The starting design is a helical minibinder of 83 residues, set against the strands and loops of a sequence from Paracoccus recombinase RecA, possibly a single domain of that protein.

Target sequence: MKIFVNSGSTATITATRDIVSGELVAEGALVGFAQADAAEGDLVAIVTEGVFQVDVLTATDVELGDVIYLDAGSLTTDATDTVRAGVAYSAGTSDGVTATVNVKINT

Starting design: SEEERERARFRSAQERQLFRIRLVRLAKEELGEQYRSLSPEERARLIEELIQEAIARGELPELDEESKAEFARRIEEIRRRRQ

Every structure and binding effect here is computed, from a model that predicts the complex and assesses its interface, and none is measured.

The binder's first helix lays Ile21, Val24 and Arg25 against target Leu57. On either side are salt bridges, from binder Arg16 and Arg20 to target Glu23 and from binder Lys28 to target Asp78. The second helix reaches target Arg17, Asp71, Ala72 and Asp81. Each variant is built from the best design so far and compared with it.

Problem: What do p.Ile21Thr and p.Arg43His do? Ile21 rests on target Asp55 and Leu57, while Arg43 forms salt bridges with target Asp71 and Asp81.

Solution: The variant is expected to be a much weaker binder. Thr21 keeps target Leu57 but loses Asp55, and His43 hydrogen-bonds to target Asp71 without the salt bridges. Reduced packing, lost charge pairing or both could be responsible.

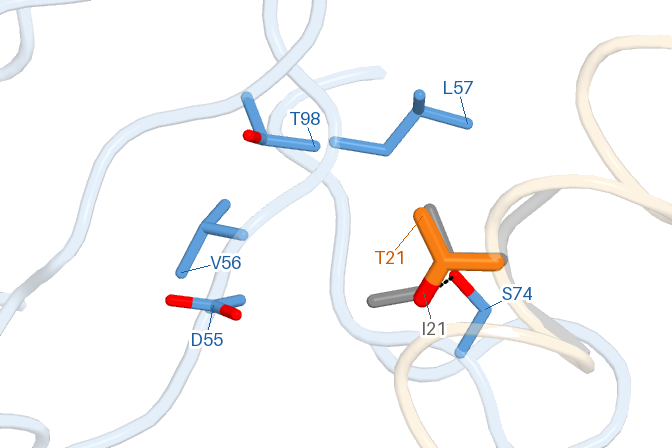
The p.Ile21Thr swap near target Asp55, Leu57 and Ser74, with the old side chain gray, the new one orange and target residues blue. Here and below, any dashes link polar atoms that lie close in one sampled model; the text follows the consensus of the predictions, so the two can differ.

Problem: How do p.Arg25Lys, p.Lys28Glu and p.Glu48Asp fare? Arg25 lies against target Leu57 and Val97, Lys28 pairs with target Asp78, and Glu48 pairs with target Arg17.

Solution: They come out far behind in the prediction, and the binder cannot be placed reliably. Putting a negative charge near target Asp78 is a plausible cause, though the swaps are not separated.

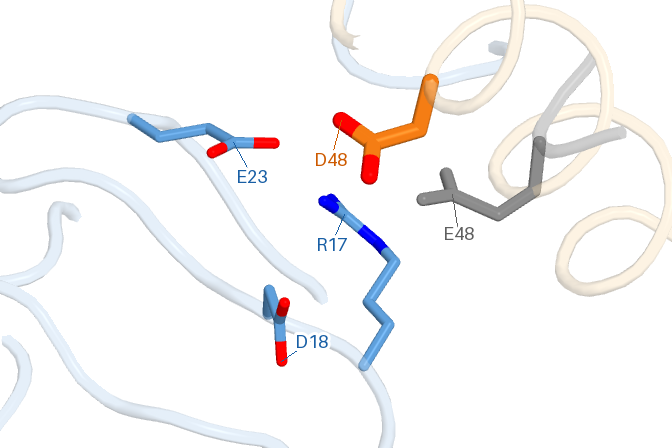
The p.Glu48Asp swap with target Arg17, Asp18 and Glu23.

Problem: What about p.Ile21Lys, p.Arg43Tyr and p.Ala44Ser? Ile21 covers target Leu57, Arg43 pairs with target Asp71 and Asp81, and Ala44 grazes target Ala72.

Solution: This is a far poorer predicted binder, with no trustworthy binding arrangement. A charge on a hydrophobic patch and the loss of arginine's salt bridges may each contribute.

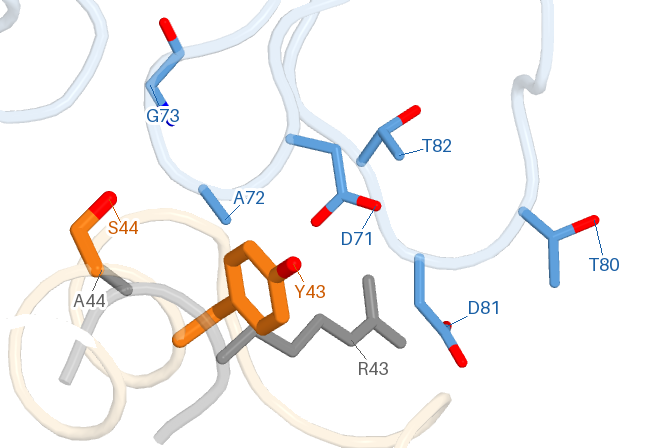
The p.Arg43Tyr and p.Ala44Ser swaps, overlaid on the earlier pose near target Asp71, Ala72 and Asp81.

Problem: What happens with p.Ile21Leu alone? The isoleucine touches target Asp55 and Leu57, and its backbone hydrogen-bonds to target Ser74.

Solution: The prediction is about level, so the starting design stays. Leu21 retains those contacts and adds target Val56 and Thr98. A hydrophobic side chain of the same size apparently does the same job.

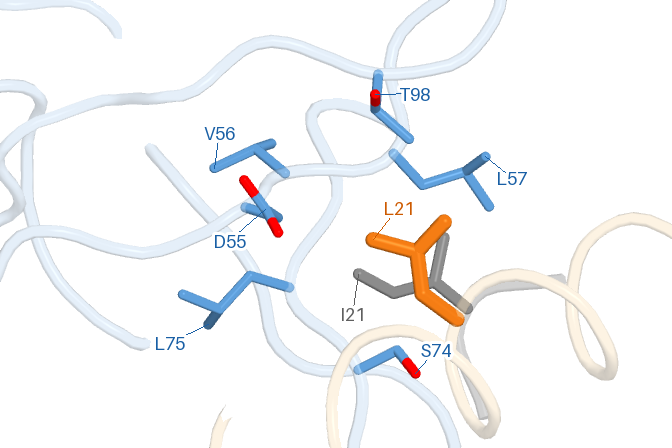
The p.Ile21Leu swap among target Asp55, Val56, Leu57 and Thr98.

Problem: Where do p.Arg16Pro and p.Arg20Lys lead? These arginines pair with target Glu23, and Arg20 also touches target Gly73 and lies near positively charged target Arg17.

Solution: The variant is far inferior by the score, and its placement is uncertain. Proline cannot donate a backbone hydrogen bond, so it may disturb the first helix as well as removing a charge. The lysine's share is unknown.

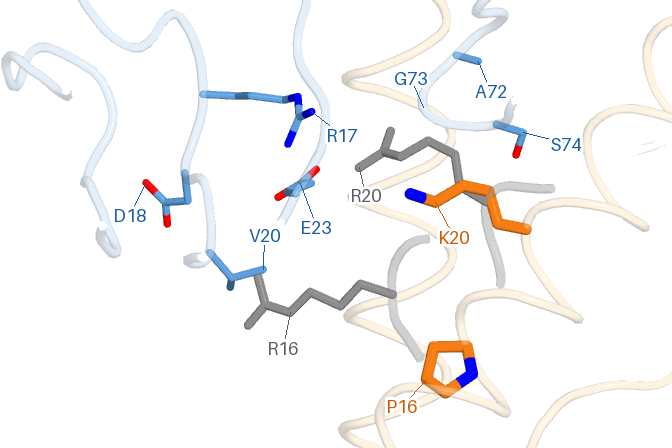
The p.Arg16Pro and p.Arg20Lys swaps near target Arg17, Glu23 and Gly73.

Problem: What does p.Pro40Phe do in the second helix, where the proline only brushes target Asp81?

Solution: It comes out ahead in the prediction and becomes the best design so far. Phe40 settles against target Gly28, Leu70 and Val83. Elsewhere, binder Ile21 gains target Thr98 and binder Gln52 gains target Arg17. The aromatic ring probably helps by covering hydrophobic surface that proline leaves unused.

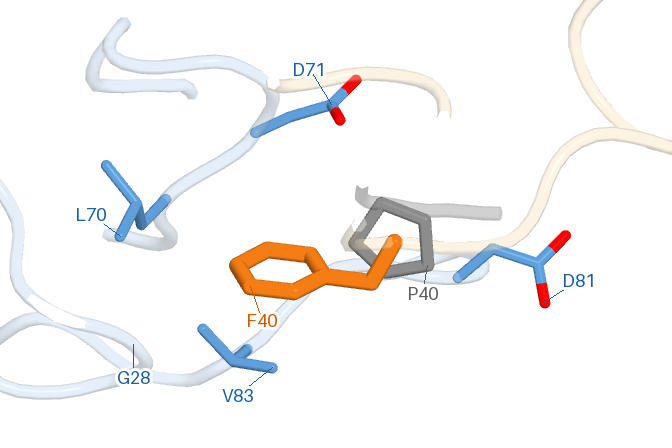
The p.Pro40Phe swap with target Gly28, Leu70 and Val83.

Problem: How do p.Gln14Arg, p.Lys28Arg and p.Arg36Lys compare? Gln14 hardly reaches target Asp55, Lys28 now pairs with target Asp71 and Asp78, and Arg36 engages target Asp78 and Thr80.

Solution: The variant is a better predicted binder, and all three swaps carry forward. Arg14 forms a salt bridge with target Asp55, and Arg28 keeps the lysine's partners while hydrogen-bonding to target Thr76. Lys36 merely skims target Asp81, and binder Arg20 loses its bridge to target Glu23. The new arginine contacts may outweigh those losses, but no single swap can take the credit.

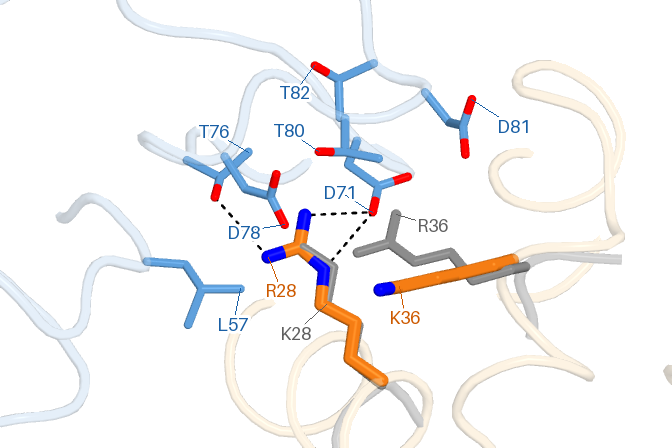
The p.Lys28Arg and p.Arg36Lys swaps near target Asp71, Thr76, Asp78 and Asp81.

Problem: What comes of p.Gly32Ala and p.Phe71Ile, in the first and third helices? Neither original residue touches the target consistently.

Solution: The result is expected to be a stronger binder, and both swaps are kept. The new residues also lack lasting contacts, so direct contact does not explain the gain. Elsewhere, binder Arg20 regains target Glu23 and binder Arg28 reaches the backbone of target Thr80. Alanine favors helices more than glycine does, so an effect through the fold is possible.

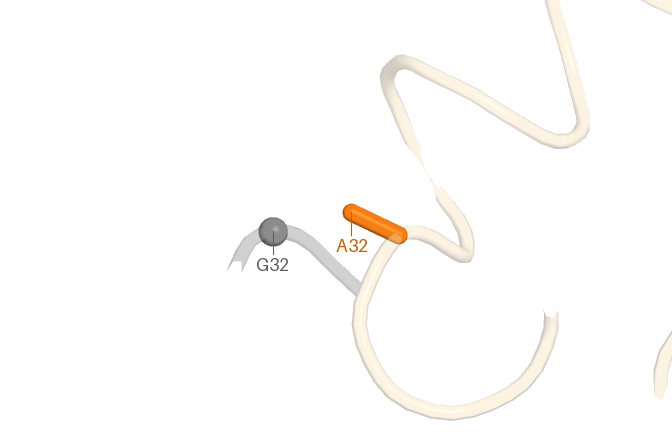
The p.Gly32Ala swap, with no target residue close enough to draw.

Problem: What follows from p.Arg14Glu and p.Arg25Lys? Arg14 pairs with target Asp55, and Arg25 leans on target Leu57 and Val97.

Solution: Predicted binding is much weaker. Lys25 preserves the packing, whereas Glu14 no longer engages the target. That suggests charge reversal beside target Asp55 as the cause, although it is not tested alone.

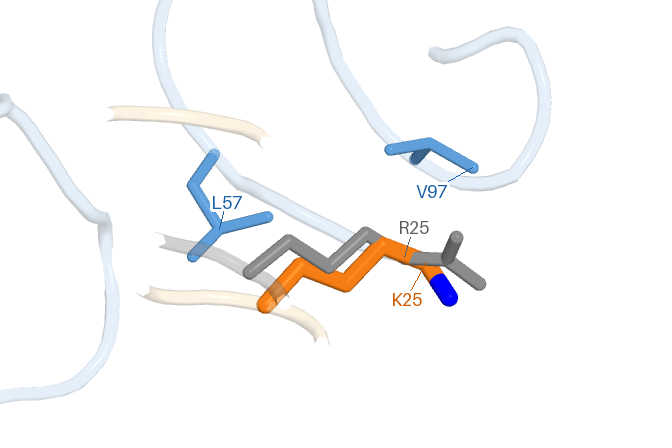
The p.Arg25Lys swap beside target Leu57 and Val97.

Problem: How does p.Ala44Gln fare, with the alanine now resting against target Arg17?

Solution: It roughly ties in the prediction and is not kept. Gln44 hydrogen-bonds to the backbone of target Ala26 and touches target Ala72, but binder Arg45 lets go of target Thr16 and Glu40. The gains and losses seem to cancel.

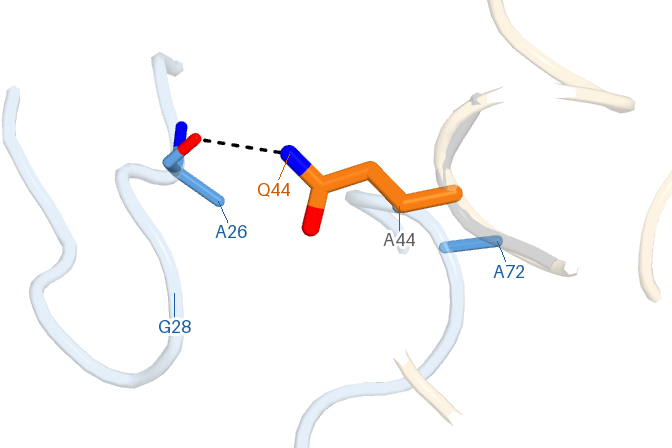
The p.Ala44Gln swap near target Ala26, Gly28 and Ala72, with the old binder overlaid on the new pose.

Problem: What does p.Arg43Leu do by itself? The arginine pairs with target Asp71 and hydrogen-bonds to the backbone of target Asp81.

Solution: By the score, the variant is far inferior. Leu43 touches target Ala72 and gives up the polar contacts, while binder Tyr35 loses its packing against target Asp71. Hydrophobic contact appears to be a poor substitute for a positive charge on this acidic surface.

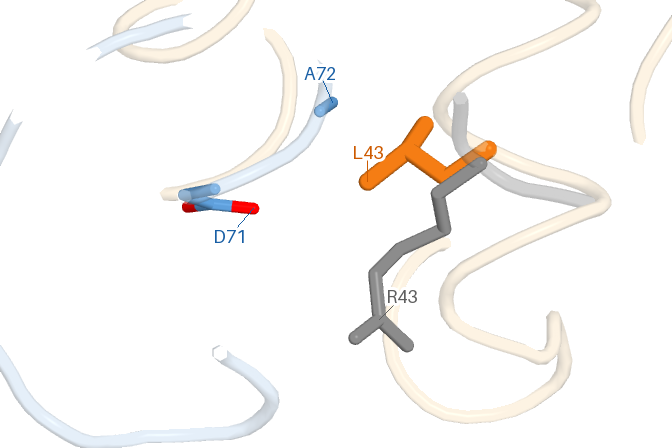
The p.Arg43Leu swap near target Asp71 and Ala72, with the old binder overlaid on the new pose.

Problem: And if p.Arg43Leu comes with p.Ile47Ala? In the best design so far, Arg43 holds target Asp71 and Asp81, and Ile47 sits on target Ala72.

Solution: This pair comes out far behind in the prediction. The binder adopts a different pose, in which neither new residue keeps hold of the target. Since the leucine swap is already costly alone, the effect of shortening Ile47 remains unclear.

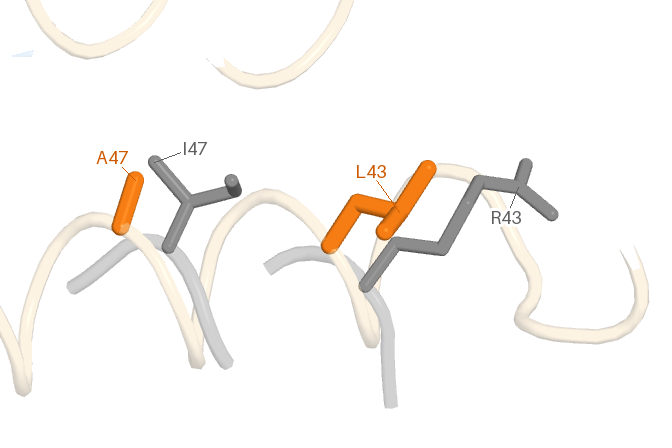
The p.Arg43Leu and p.Ile47Ala swaps, with the old binder overlaid on the new pose and no target residue near enough to draw.

Problem: What is the effect of p.Arg28Tyr? Arg28 bridges target Asp71 and Asp78 and hydrogen-bonds to the backbone of target Thr80.

Solution: A much weaker binder is expected, and the model finds no convincing way to seat it. Tyrosine can donate a hydrogen bond but has no positive charge, which these clustered aspartates probably require.

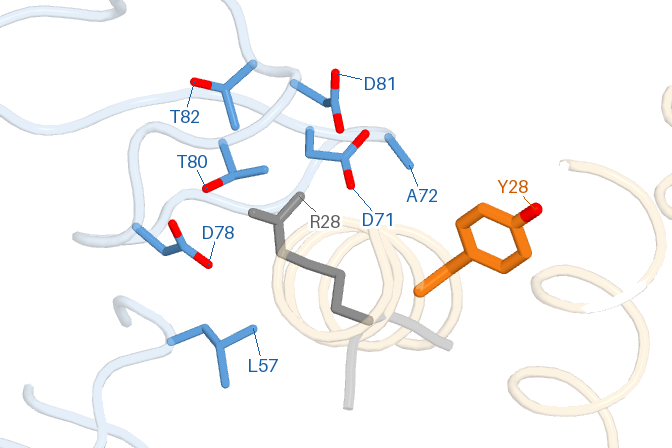
The p.Arg28Tyr swap, overlaid on the earlier pose near target Asp71, Asp78 and Thr80.

Problem: How does p.Ile47Val play out where the isoleucine meets target Ala72?

Solution: Predicted binding is essentially unchanged, and Ile47 stays. Valine still reaches target Ala72, suggesting that isoleucine's extra carbon adds little here.

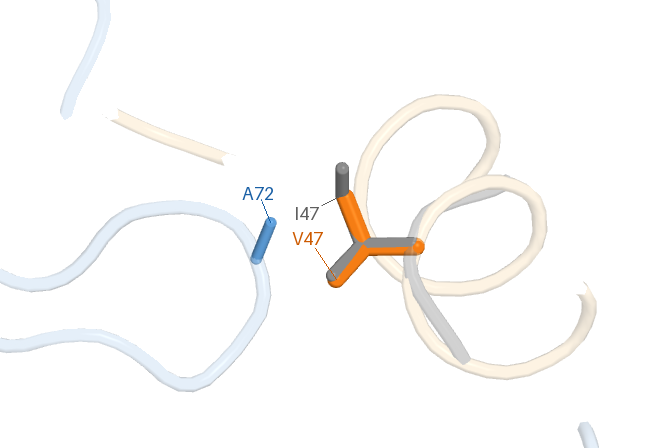
The p.Ile47Val swap beside target Ala72.

Problem: What happens with p.Ile21Phe and p.Tyr35Phe? Ile21 nestles against target Asp55, Leu57 and Thr98, while Tyr35 touches and hydrogen-bonds to target Asp71.

Solution: Together they give a much poorer predicted binder. Phe21 trades target Thr98 for Ser74, and Phe35, lacking the hydroxyl, scarcely contacts target Asp71. The missing hydrogen bond, the added bulk at position 21 or both may be to blame.

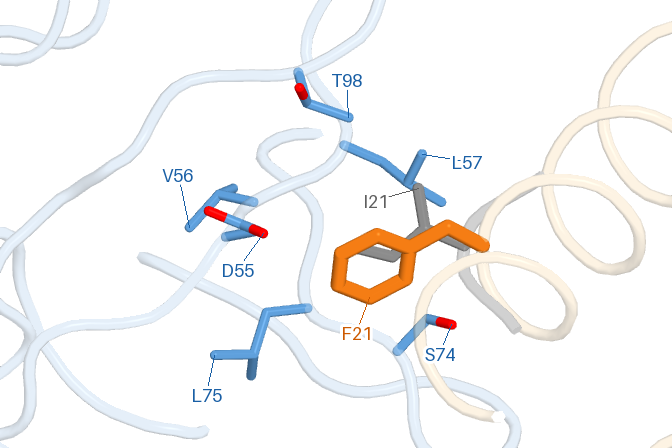
The p.Ile21Phe swap among target Asp55, Leu57, Ser74 and Thr98.

Problem: What does p.Glu48Gln change? At this stage Glu48 sits close to target Glu23, another negative charge.

Solution: The variant falls far behind in the prediction. The pose shifts, and Gln48 finds no regular partner. Removing a repulsion might be expected to help, so the contacts do not explain this result.

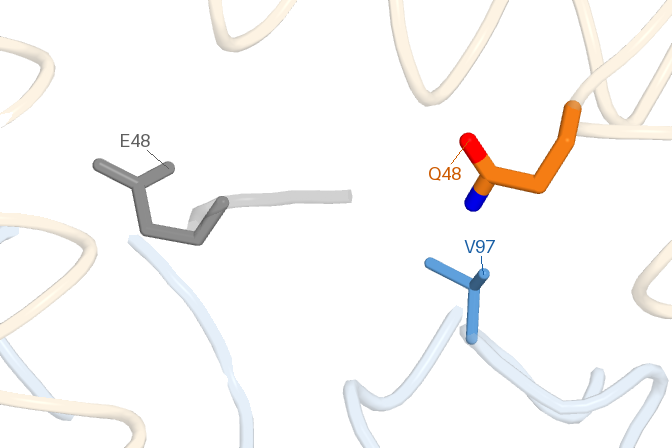
The p.Glu48Gln swap with target Val97, the old binder overlaid on the new pose.

Problem: How do p.Tyr35Ala and p.Ala44Pro fare? Tyr35 hydrogen-bonds to target Asp71, and Ala44 lies against target Arg17.

Solution: The variant is expected to be a far weaker binder, and no dependable pose emerges. Alanine removes the ring and its hydroxyl, while proline may distort the second helix. Either could account for the drop.

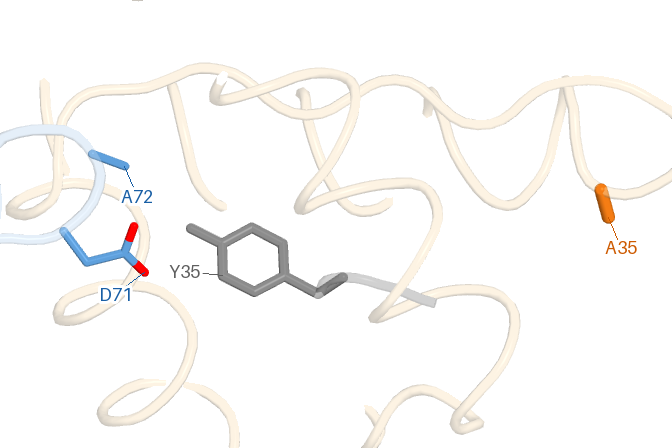
The p.Tyr35Ala swap, overlaid on the earlier pose near target Asp71 and Ala72.

The best design overall carries p.Gln14Arg, p.Lys28Arg, p.Gly32Ala, p.Arg36Lys, p.Pro40Phe and p.Phe71Ile. It is a far better predicted binder than the start, with a confidently modelled interface.

Final design: SEEERERARFRSARERQLFRIRLVRLAREELAEQYKSLSFEERARLIEELIQEAIARGELPELDEESKAEIARRIEEIRRRRQ

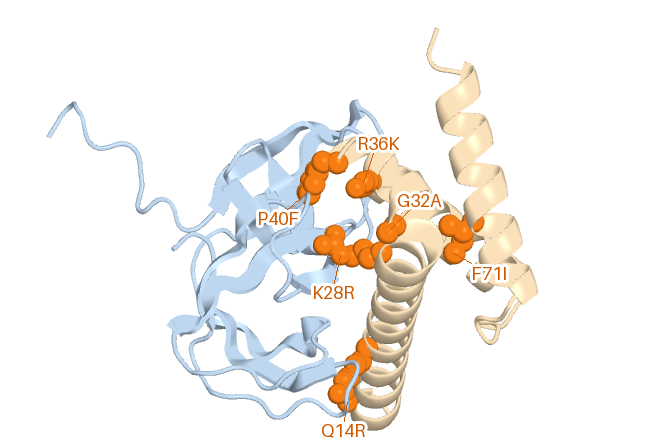
The whole final complex, with the target pale blue, the binder pale orange and side chains that differ from the start as orange spheres.

What the predictions favor is positive charge facing this target's aspartates, alongside well-fitted hydrophobic contacts. Binder Arg28 and Arg43 serve the acidic patch around target Asp71, and the uncharged replacement tried alone at each position is very costly. Binder Tyr35 adds a hydrogen bond to that patch, and binder Arg14 pairs with target Asp55, though the evidence for these comes from combined swaps.

For packing, the predictions favor an aromatic ring at binder position 40, over target Leu70 and Val83, the only gain traced to a single swap. Position 21 accepts isoleucine or leucine against target Leu57, and position 47 accepts isoleucine or valine against target Ala72. Binder Glu48, and Ala32 together with Ile71, are also favored, for reasons their contacts do not reveal.

The combined variants argue, less conclusively, against acidic residues at binder positions 14 and 28, polar or bulky ones at 21, and prolines at helical positions 16 and 44.